The target is the putative esterase sll0410 from Synechocystis sp. Its binding site is an exposed strand edge, together with the neighboring sheet surface and a loop rich in basic residues.

Target sequence: MSDSPKPQLPPSPQGDHCLVHQQELEAVTEKWFEIMVRVQPHHTDYGGVVWHGTYLTWLETARVECLRSIGVDFADLVKLGCDLPVVSLALRYHRAIRLGQTAVIKVQMQEIQKVRLEWQNQIVCLETGEPCVTGKITLVAIDPAKGKIMRRLPPVVQEHLLKLRQ

The starting minibinder, 86 residues long: GNRRWTFIAEAAGDLVIFIVIIEDNGDIEINIARVPLNPRDAFEDDEGDPEELIELLLDINSTFLDALDDEIREEAREQMIAVLRQ

The two are predicted to dock like this:
């Protein structure tokens, strides 16, 4: 029984010509982590328009998946005595997304300031290309047992998070 | 016309500030901050000067404050300080 699908190798060449010139081009553009969500009825109000709270749940999902992609699983944070709740946000809602459309959710973690993690956020309607939500969301490291702000991130967590800044 | 709504509530030991702004172009801004009500209870193993702890909380919430226009930001900052000094 050898017919199971095999994982595909990532495409090569991974910048063979880019590697030759990388040291001369040290500017690196930070990349956005993206997910896509097809709008379903439960995302919308009576009129088929995505309501404002739904966008927050999509941004959370994107943030969680982004962290998971670099080895920071939220379930593992509790074992390290660390939780990352949202403590503030500033979002601007430009345009509605409707039932049946596709939301492209983009998140990007900014420079870490001790225990403060600021995220840039964008949600774009795929069909129109228009930005629908933009803004910032900030998390802080909390000791989940005490509910108090920690002095520093656990070293392993901080080390993994630095991968998003590369 | 009423272009701004500010809601302030206390929940589970936190002050929650909710500011909604409707811009002239129809955009809606939503700004939320969650601030521990007692600065001494906010930080792990910290018994520092109350004014120093208040400044740390304001710094942690700089995203919320910096997103607001100058007038609204100054009002929100003063309300946060007033509550935290109680």
């Amino acid at each position: 029984m050898s017919d199971s699908p095999k994982p595909q190798l990532p495409p090569s060449p991974q910048g063979d010509h880019c590697l030759v010139h990388q040291q001369e081009l040290e500017a690196v553009t930070e990349k956005w982590f993206e997910i896509m969500v097809r709008v379903q009825p439960h995302h919308t109000d009576y009129g088929g328009v995505v309501w404002h709270g739904t966008y927050l749940t999509w941004l959370e999902t994107a943030r969680v998946e982004c962290l998971r992609s670099i080895g920071v699983d939220f379930a593992d944070l509790v074992k390290l005595g660390c939780d990352l709740p949202v403590v503030s946000l500033a979002l601007r809602y430009h345009r509605a997304i409707r039932l049946g459309q596709t939301a492209v959710i983009k998140v990007q973690m900014q420079e870490i300031q001790k225990v403060r993690l600021e995220w840039q956020n964008q949600i774009v309607c795929l069909e129109t290309g228009e930005p629908c939500v933009t803004g910032k969301i900030t998390l802080v490291a909390i000791d989940p047992a005490k509910g108090k702000i920690m002095r520093r991130l656990p070293p392993v967590v901080q080390e993994h998070l630095l991968k998003l800044r590369q | 016309g009423n272009r701004r709504w500010t809601f302030i509530a206390e929940a589970a030991g936190d002050l929650v500030i909710f500011i909604v702004i409707i811009e002239d172009n129809g955009d809606i801004e939503i700004n939320i901050a969650r601030v521990p009500l007692n600065p001494r209870d906010a930080f792990e193993d910290d018994e520092g000067d109350p004014e120093e702890l208040i400044e740390l909380l304001l710094d942690i919430n700089s995203t919320f404050l910096d997103a607001l226009d100058d007038e609204i930001r100054e009002e929100a900052r003063e309300q946060m300080i007033a509550v935290l000094r109680q």

Nothing here is measured; every structure and outcome is a computed prediction. Residues belong to the binder unless marked as the target's.

Initially, the binder's third strand pairs with target V87 through Y93, while E23, D27 and E29 form salt bridges with target R92. Loop residues A42 and E44 bond to the backbone of target I149, and the first helix reaches target R116. Each design is made from the best so far, called the parent.

Could you tell me whether N31->T, E44->Y and N61->I improve predicted affinity? No, it drops sharply. T31 only grazes target A90, and I61 finds no stable partner. Y44 removes a repulsion with target D143 and keeps its backbone bond, but I60 and T63 lose their hydrogen bonds to target R116. No single change can be blamed.

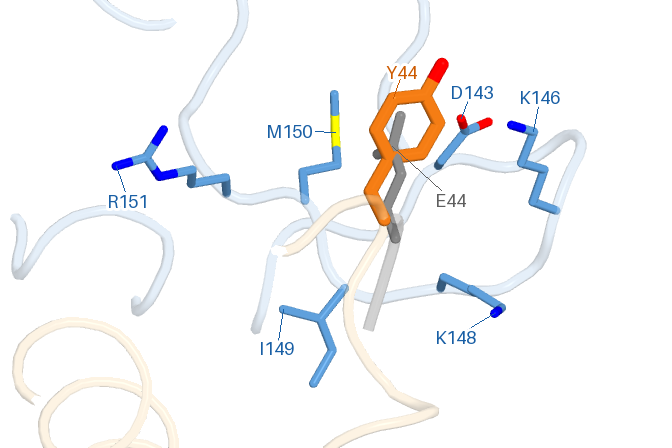
E44->Y near target D143, K146 and I149, with the old side chain gray, the new orange and target residues blue. The close-ups each come from a single predicted structure, whose polar contacts are dashed; some don't hold up in repeat predictions, and the text doesn't count them.

Consider A42->M, T63->D and E71->D. Do they raise, lower or preserve predicted binding? They lower it greatly. M42 rests against target I149, and position 71 stays outside the interface. D63 forms salt bridges with target R116 and K136 but sits near target E118, so an acid may suit this mixed patch poorly. Elsewhere, E29 loses its salt bridge and E44 its backbone pairing.

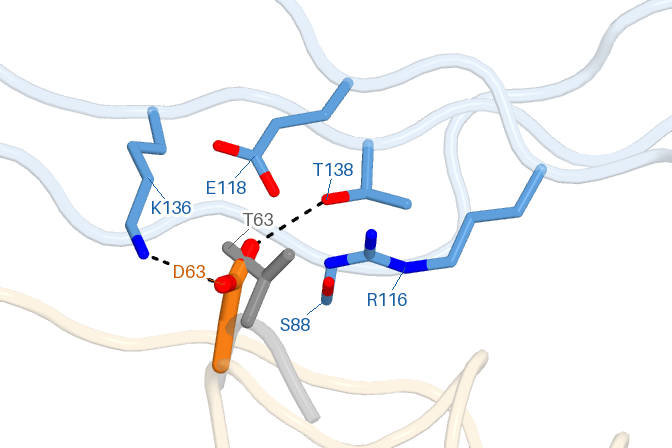
T63->D among target R116, E118, K136 and T138.

Are L53->N and N61->Y neutral as far as predicted binding goes? No, they are beneficial, and this design becomes the parent. Both lie in the first helix. N53 adds a hydrogen bond to target R151, while the larger Y61 lies against target V87 and S88, which asparagine hardly reached. Either could explain the gain.

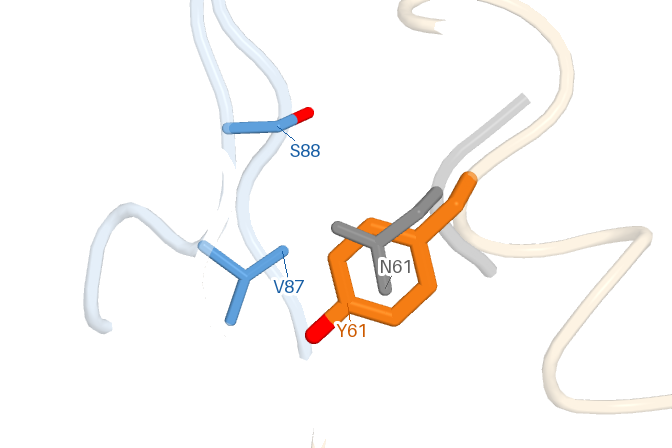
N61->Y beside target V87 and S88.

Would you expect N31->F, A33->F and Y61->F to raise, lower or preserve binding? They lower it steeply in the model. F31 and F33 touch target A90 and S88 respectively, but F61 disengages and T63 loses its hold on target R116, E118 and K136. Bulky rings on the strand may displace the helix, or the tyrosine hydroxyl may matter.

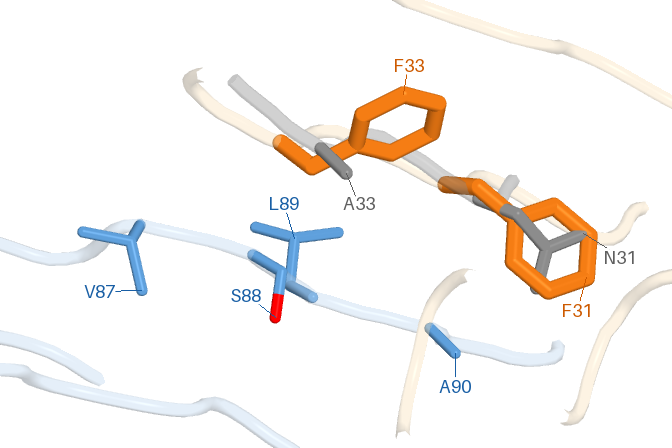
N31->F and A33->F along target V87 through A90.

Is the design with N25->D and N31->H a predicted gain, a loss or neutral? Neutral, so the parent stays. Loop residue D25 adds a salt bridge to target R92, which already has acidic partners, and H31 rests on target A90 as asparagine does.

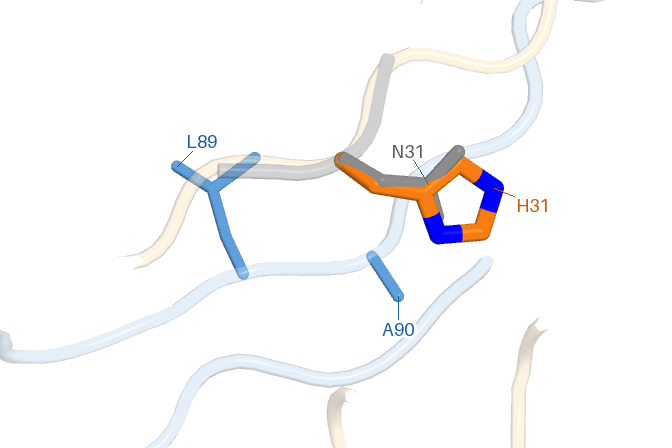
N31->H beside target L89 and A90.

With T6->I and N31->H, is the binder predicted to become less sticky? No, it becomes stickier, and both changes carry forward. Position 6 has no lasting target contact, and H31 still meets target A90. E23 settles against target R92, but it does so in the previous design too, leaving the gain unexplained.

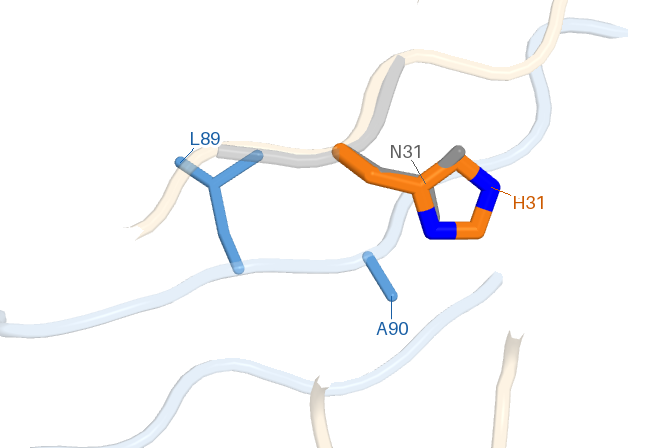
N31->H with target L89 and A90.

Do the reversions H31->N, N53->L and Y61->N improve predicted affinity? No, it falls a long way. Position 31 keeps its contact with target A90, but L53 cannot hydrogen-bond to target R151 with its side chain, and N61 merely brushes target V87 and S88. This points toward the helix positions.

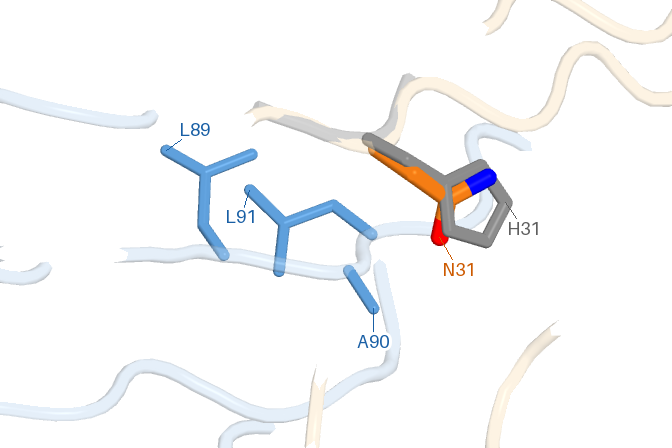
H31->N near target L89, A90 and L91.

Consider F18->T, R40->Q and A67->S. What happens to modelled binding? It rises slightly, giving a new parent. Positions 18 and 40 have no stable target partners, and position 67 skims target A90 before and after, so the contacts offer no explanation.

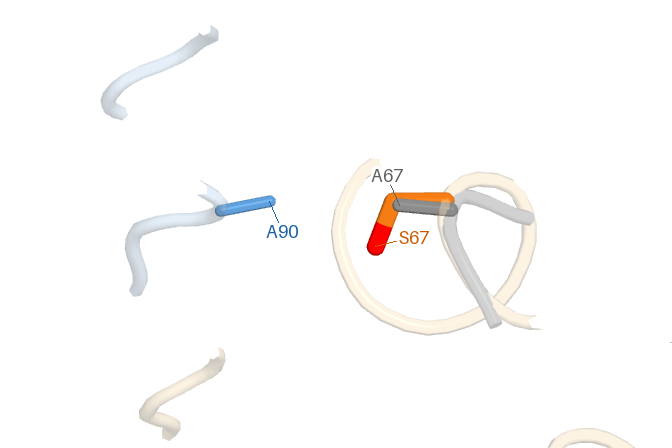
A67->S near target A90.

Are I6->T and N53->L neutral for predicted binding? Yes, and the parent is retained. Leucine gives up the hydrogen bond to target R151 at little apparent cost. By inference, Y61 matters more than N53 in their earlier joint gain.

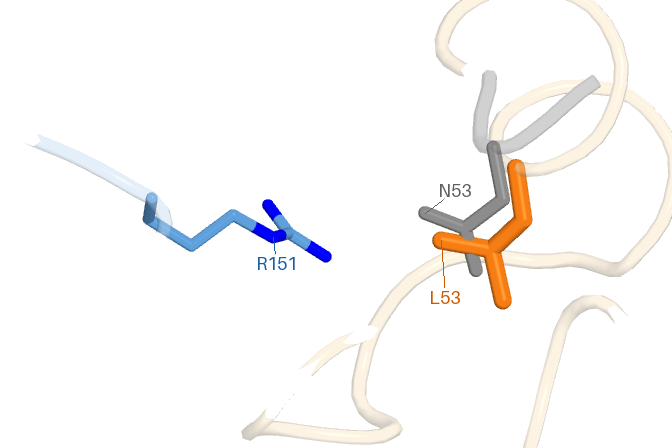
N53->L beside target R151.

Do A11->E, A12->D and I72->L raise, lower or preserve computed binding? They raise it a little, and all are kept. None of these positions steadily touches the target, before or after. Extra negative charge might suit the basic site, but that is conjecture.

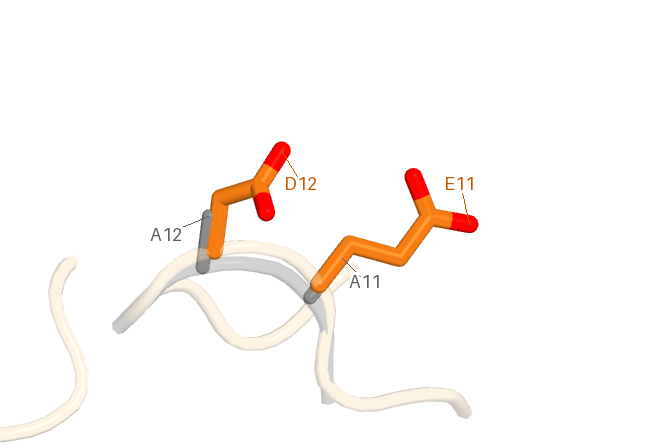
A11->E and A12->D, with no target residue close enough to draw.

How would you label A9->R, N25->D, P50->L and Q79->L: gain, loss or neutral? A slight predicted gain, making this the parent. Only D25 engages the target, turning a glancing contact with target R92 into a salt bridge. That change also appears in an earlier neutral design, so the others may contribute.

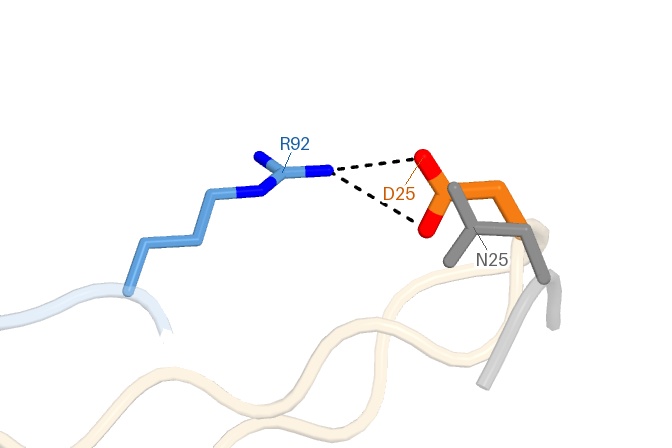
N25->D beside target R92.

With D41->E, E44->Y and D59->E, does the modelled binder become less sticky? No, it is about equally sticky, and the parent stands. E41 preserves the salt bridge to target K148. Y44 relieves the repulsion with target D143 and retains backbone pairing with target I149. Perhaps offsetting that relief, salt bridges from position 59 to target R116 and from E23 to target R92 disappear.

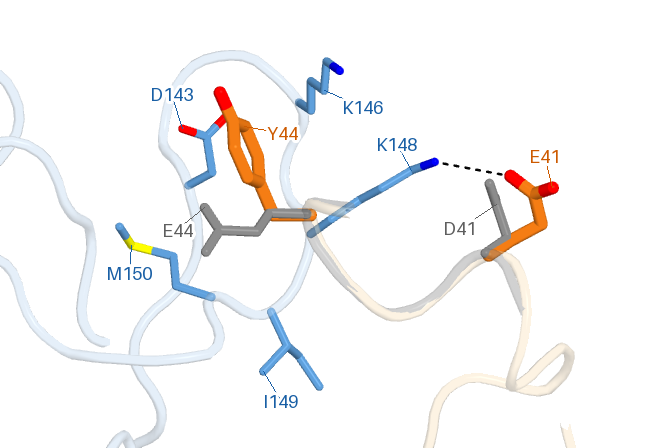
E44->Y and D41->E near target D143, K146 and K148, with the old binder overlaid on the new pose.

Can you tell whether D27->L, D41->W and I60->Q improve predicted affinity? No, it drops heavily. L27 forfeits a salt bridge to target R92 and a hydrogen bond to target H94, while W41 loses the bridge to target K148. Polar Q60 scarcely meets target V140 and I149, where isoleucine supplies hydrophobic packing. Each loss could contribute.

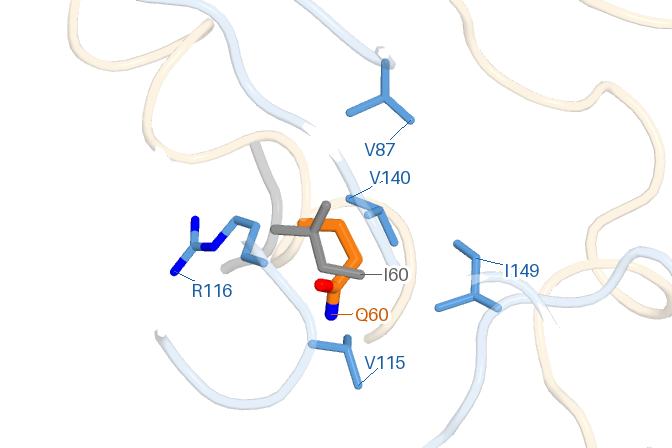
I60->Q among target V115, R116, V140 and I149.

Consider E23->Y, E29->F and D59->Q. Is predicted binding raised, lowered or preserved? Lowered. Both rings lie against target R92 but cannot form the glutamates' salt bridges, and Q59 leaves target R116 for target Q113. Together, these losses suggest that packing does not replace charge pairing at the arginines.

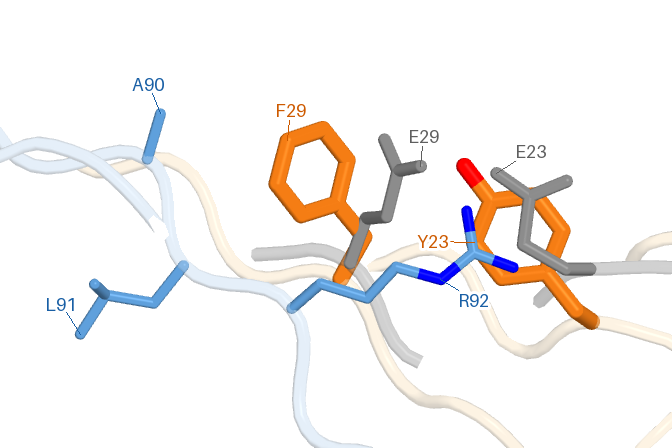
E29->F and E23->Y near target A90, L91 and R92.

Is combining D14->N with H31->N neutral in the prediction? Yes, so the parent remains. Position 14 is outside the interface, and asparagine at 31 meets target A90 just as histidine does. Histidine therefore seems dispensable.

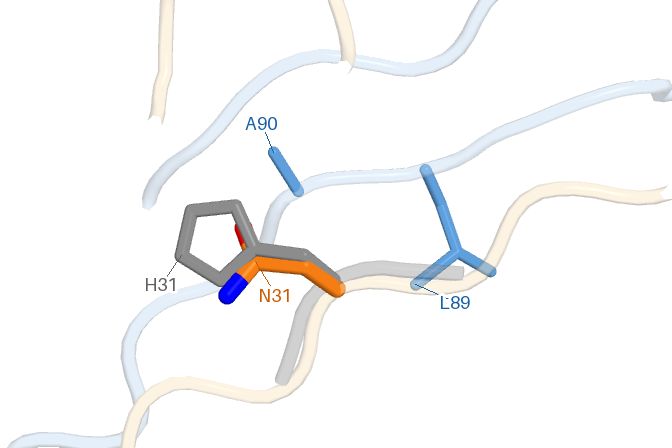
H31->N beside target L89 and A90.

Will I32->L and Y61->T raise, lower or preserve modelled binding? They lower it slightly. L32 keeps its backbone bond and packing with target L89, and T61 still covers target V87 and S88, though the binder's loop loses contacts with target K146 and R151. Preserved packing at 61 may explain why the penalty is small.

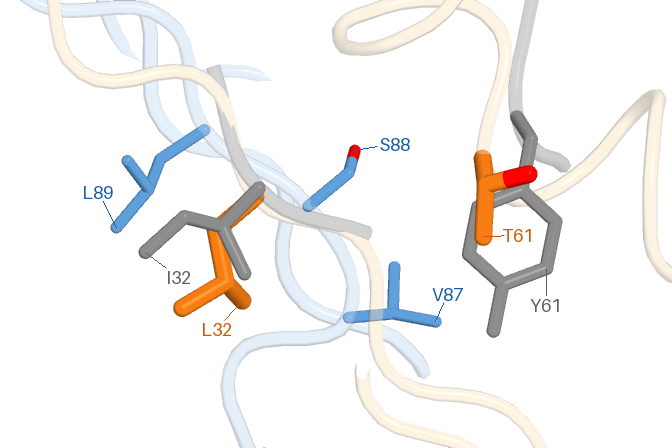
I32->L and Y61->T along target V87, S88 and L89.

Do E47->D, G48->E and N53->D amount to a predicted gain, a loss or neither? Neither, and they are not kept. E48 leans on target R151 and D53 forms a salt bridge with it, but D41 loses its bridge to target K148 and E44 loses bonds to target K146 and R151. The exchanges appear to cancel.

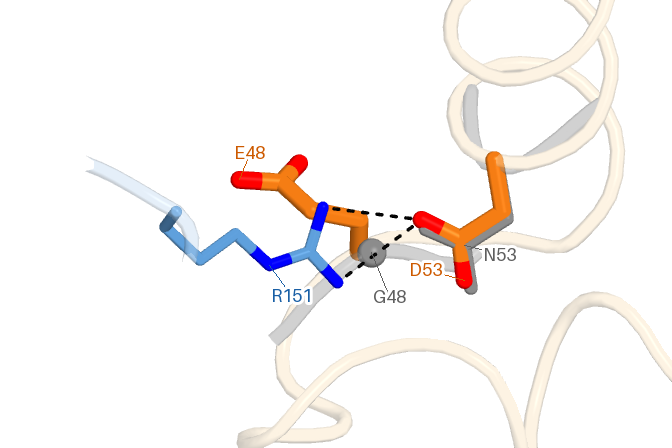
N53->D and G48->E around target R151.

The best design overall is thus the parent completed by A9->R, N25->D, P50->L and Q79->L. It also carries T6->I, A11->E, A12->D, F18->T, N31->H, R40->Q, L53->N, N61->Y, A67->S and I72->L. It is predicted to bind far better than the start, with a confidently modelled interface.

Final sequence: GNRRWIFIREEDGDLVITIVIIEDDGDIEIHIARVPLNPQDAFEDDEGDLEENIELLLDIYSTFLDSLDDELREEARELMIAVLRQ

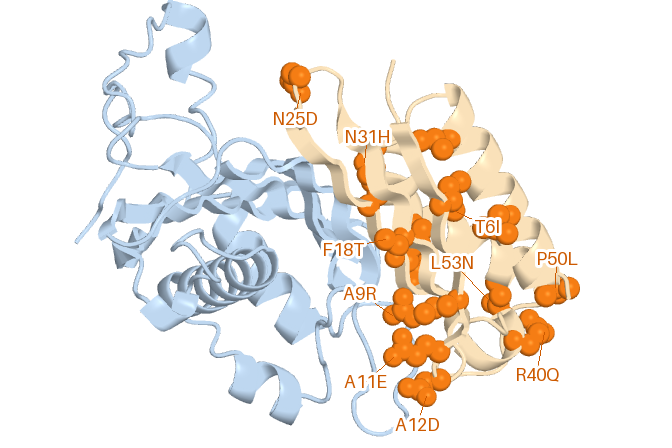
The final complex, with the target pale blue, the binder pale orange and side chains that differ from the start as orange spheres.

The predictions favor a binder whose strand pairs with the target's edge through the backbones of I28, I30, I32 and R34, with aliphatic side chains at 30 and 32, and whose loop pairs with target I149 through positions 42 and 44. They favor acids at 23, 25, 27 and 29 around target R92. The best design also places acids at 41 and 59, facing target K148 and R116, although either bridge can be traded for other contacts.

On the helix, the predictions favor hydrophobic I60 against target V140 and I149, uncharged T63 at the mixed-charge patch, and a residue at 61 that covers target V87 and S88, with tyrosine faring best. Position 53 is tolerant, and 31 accepts asparagine or histidine. Judging from changes made in groups, the things to avoid are stripping acids from around target R92, crowding 31 and 33 with phenylalanines, making 60 polar or 63 acidic, and losing the contact at 61.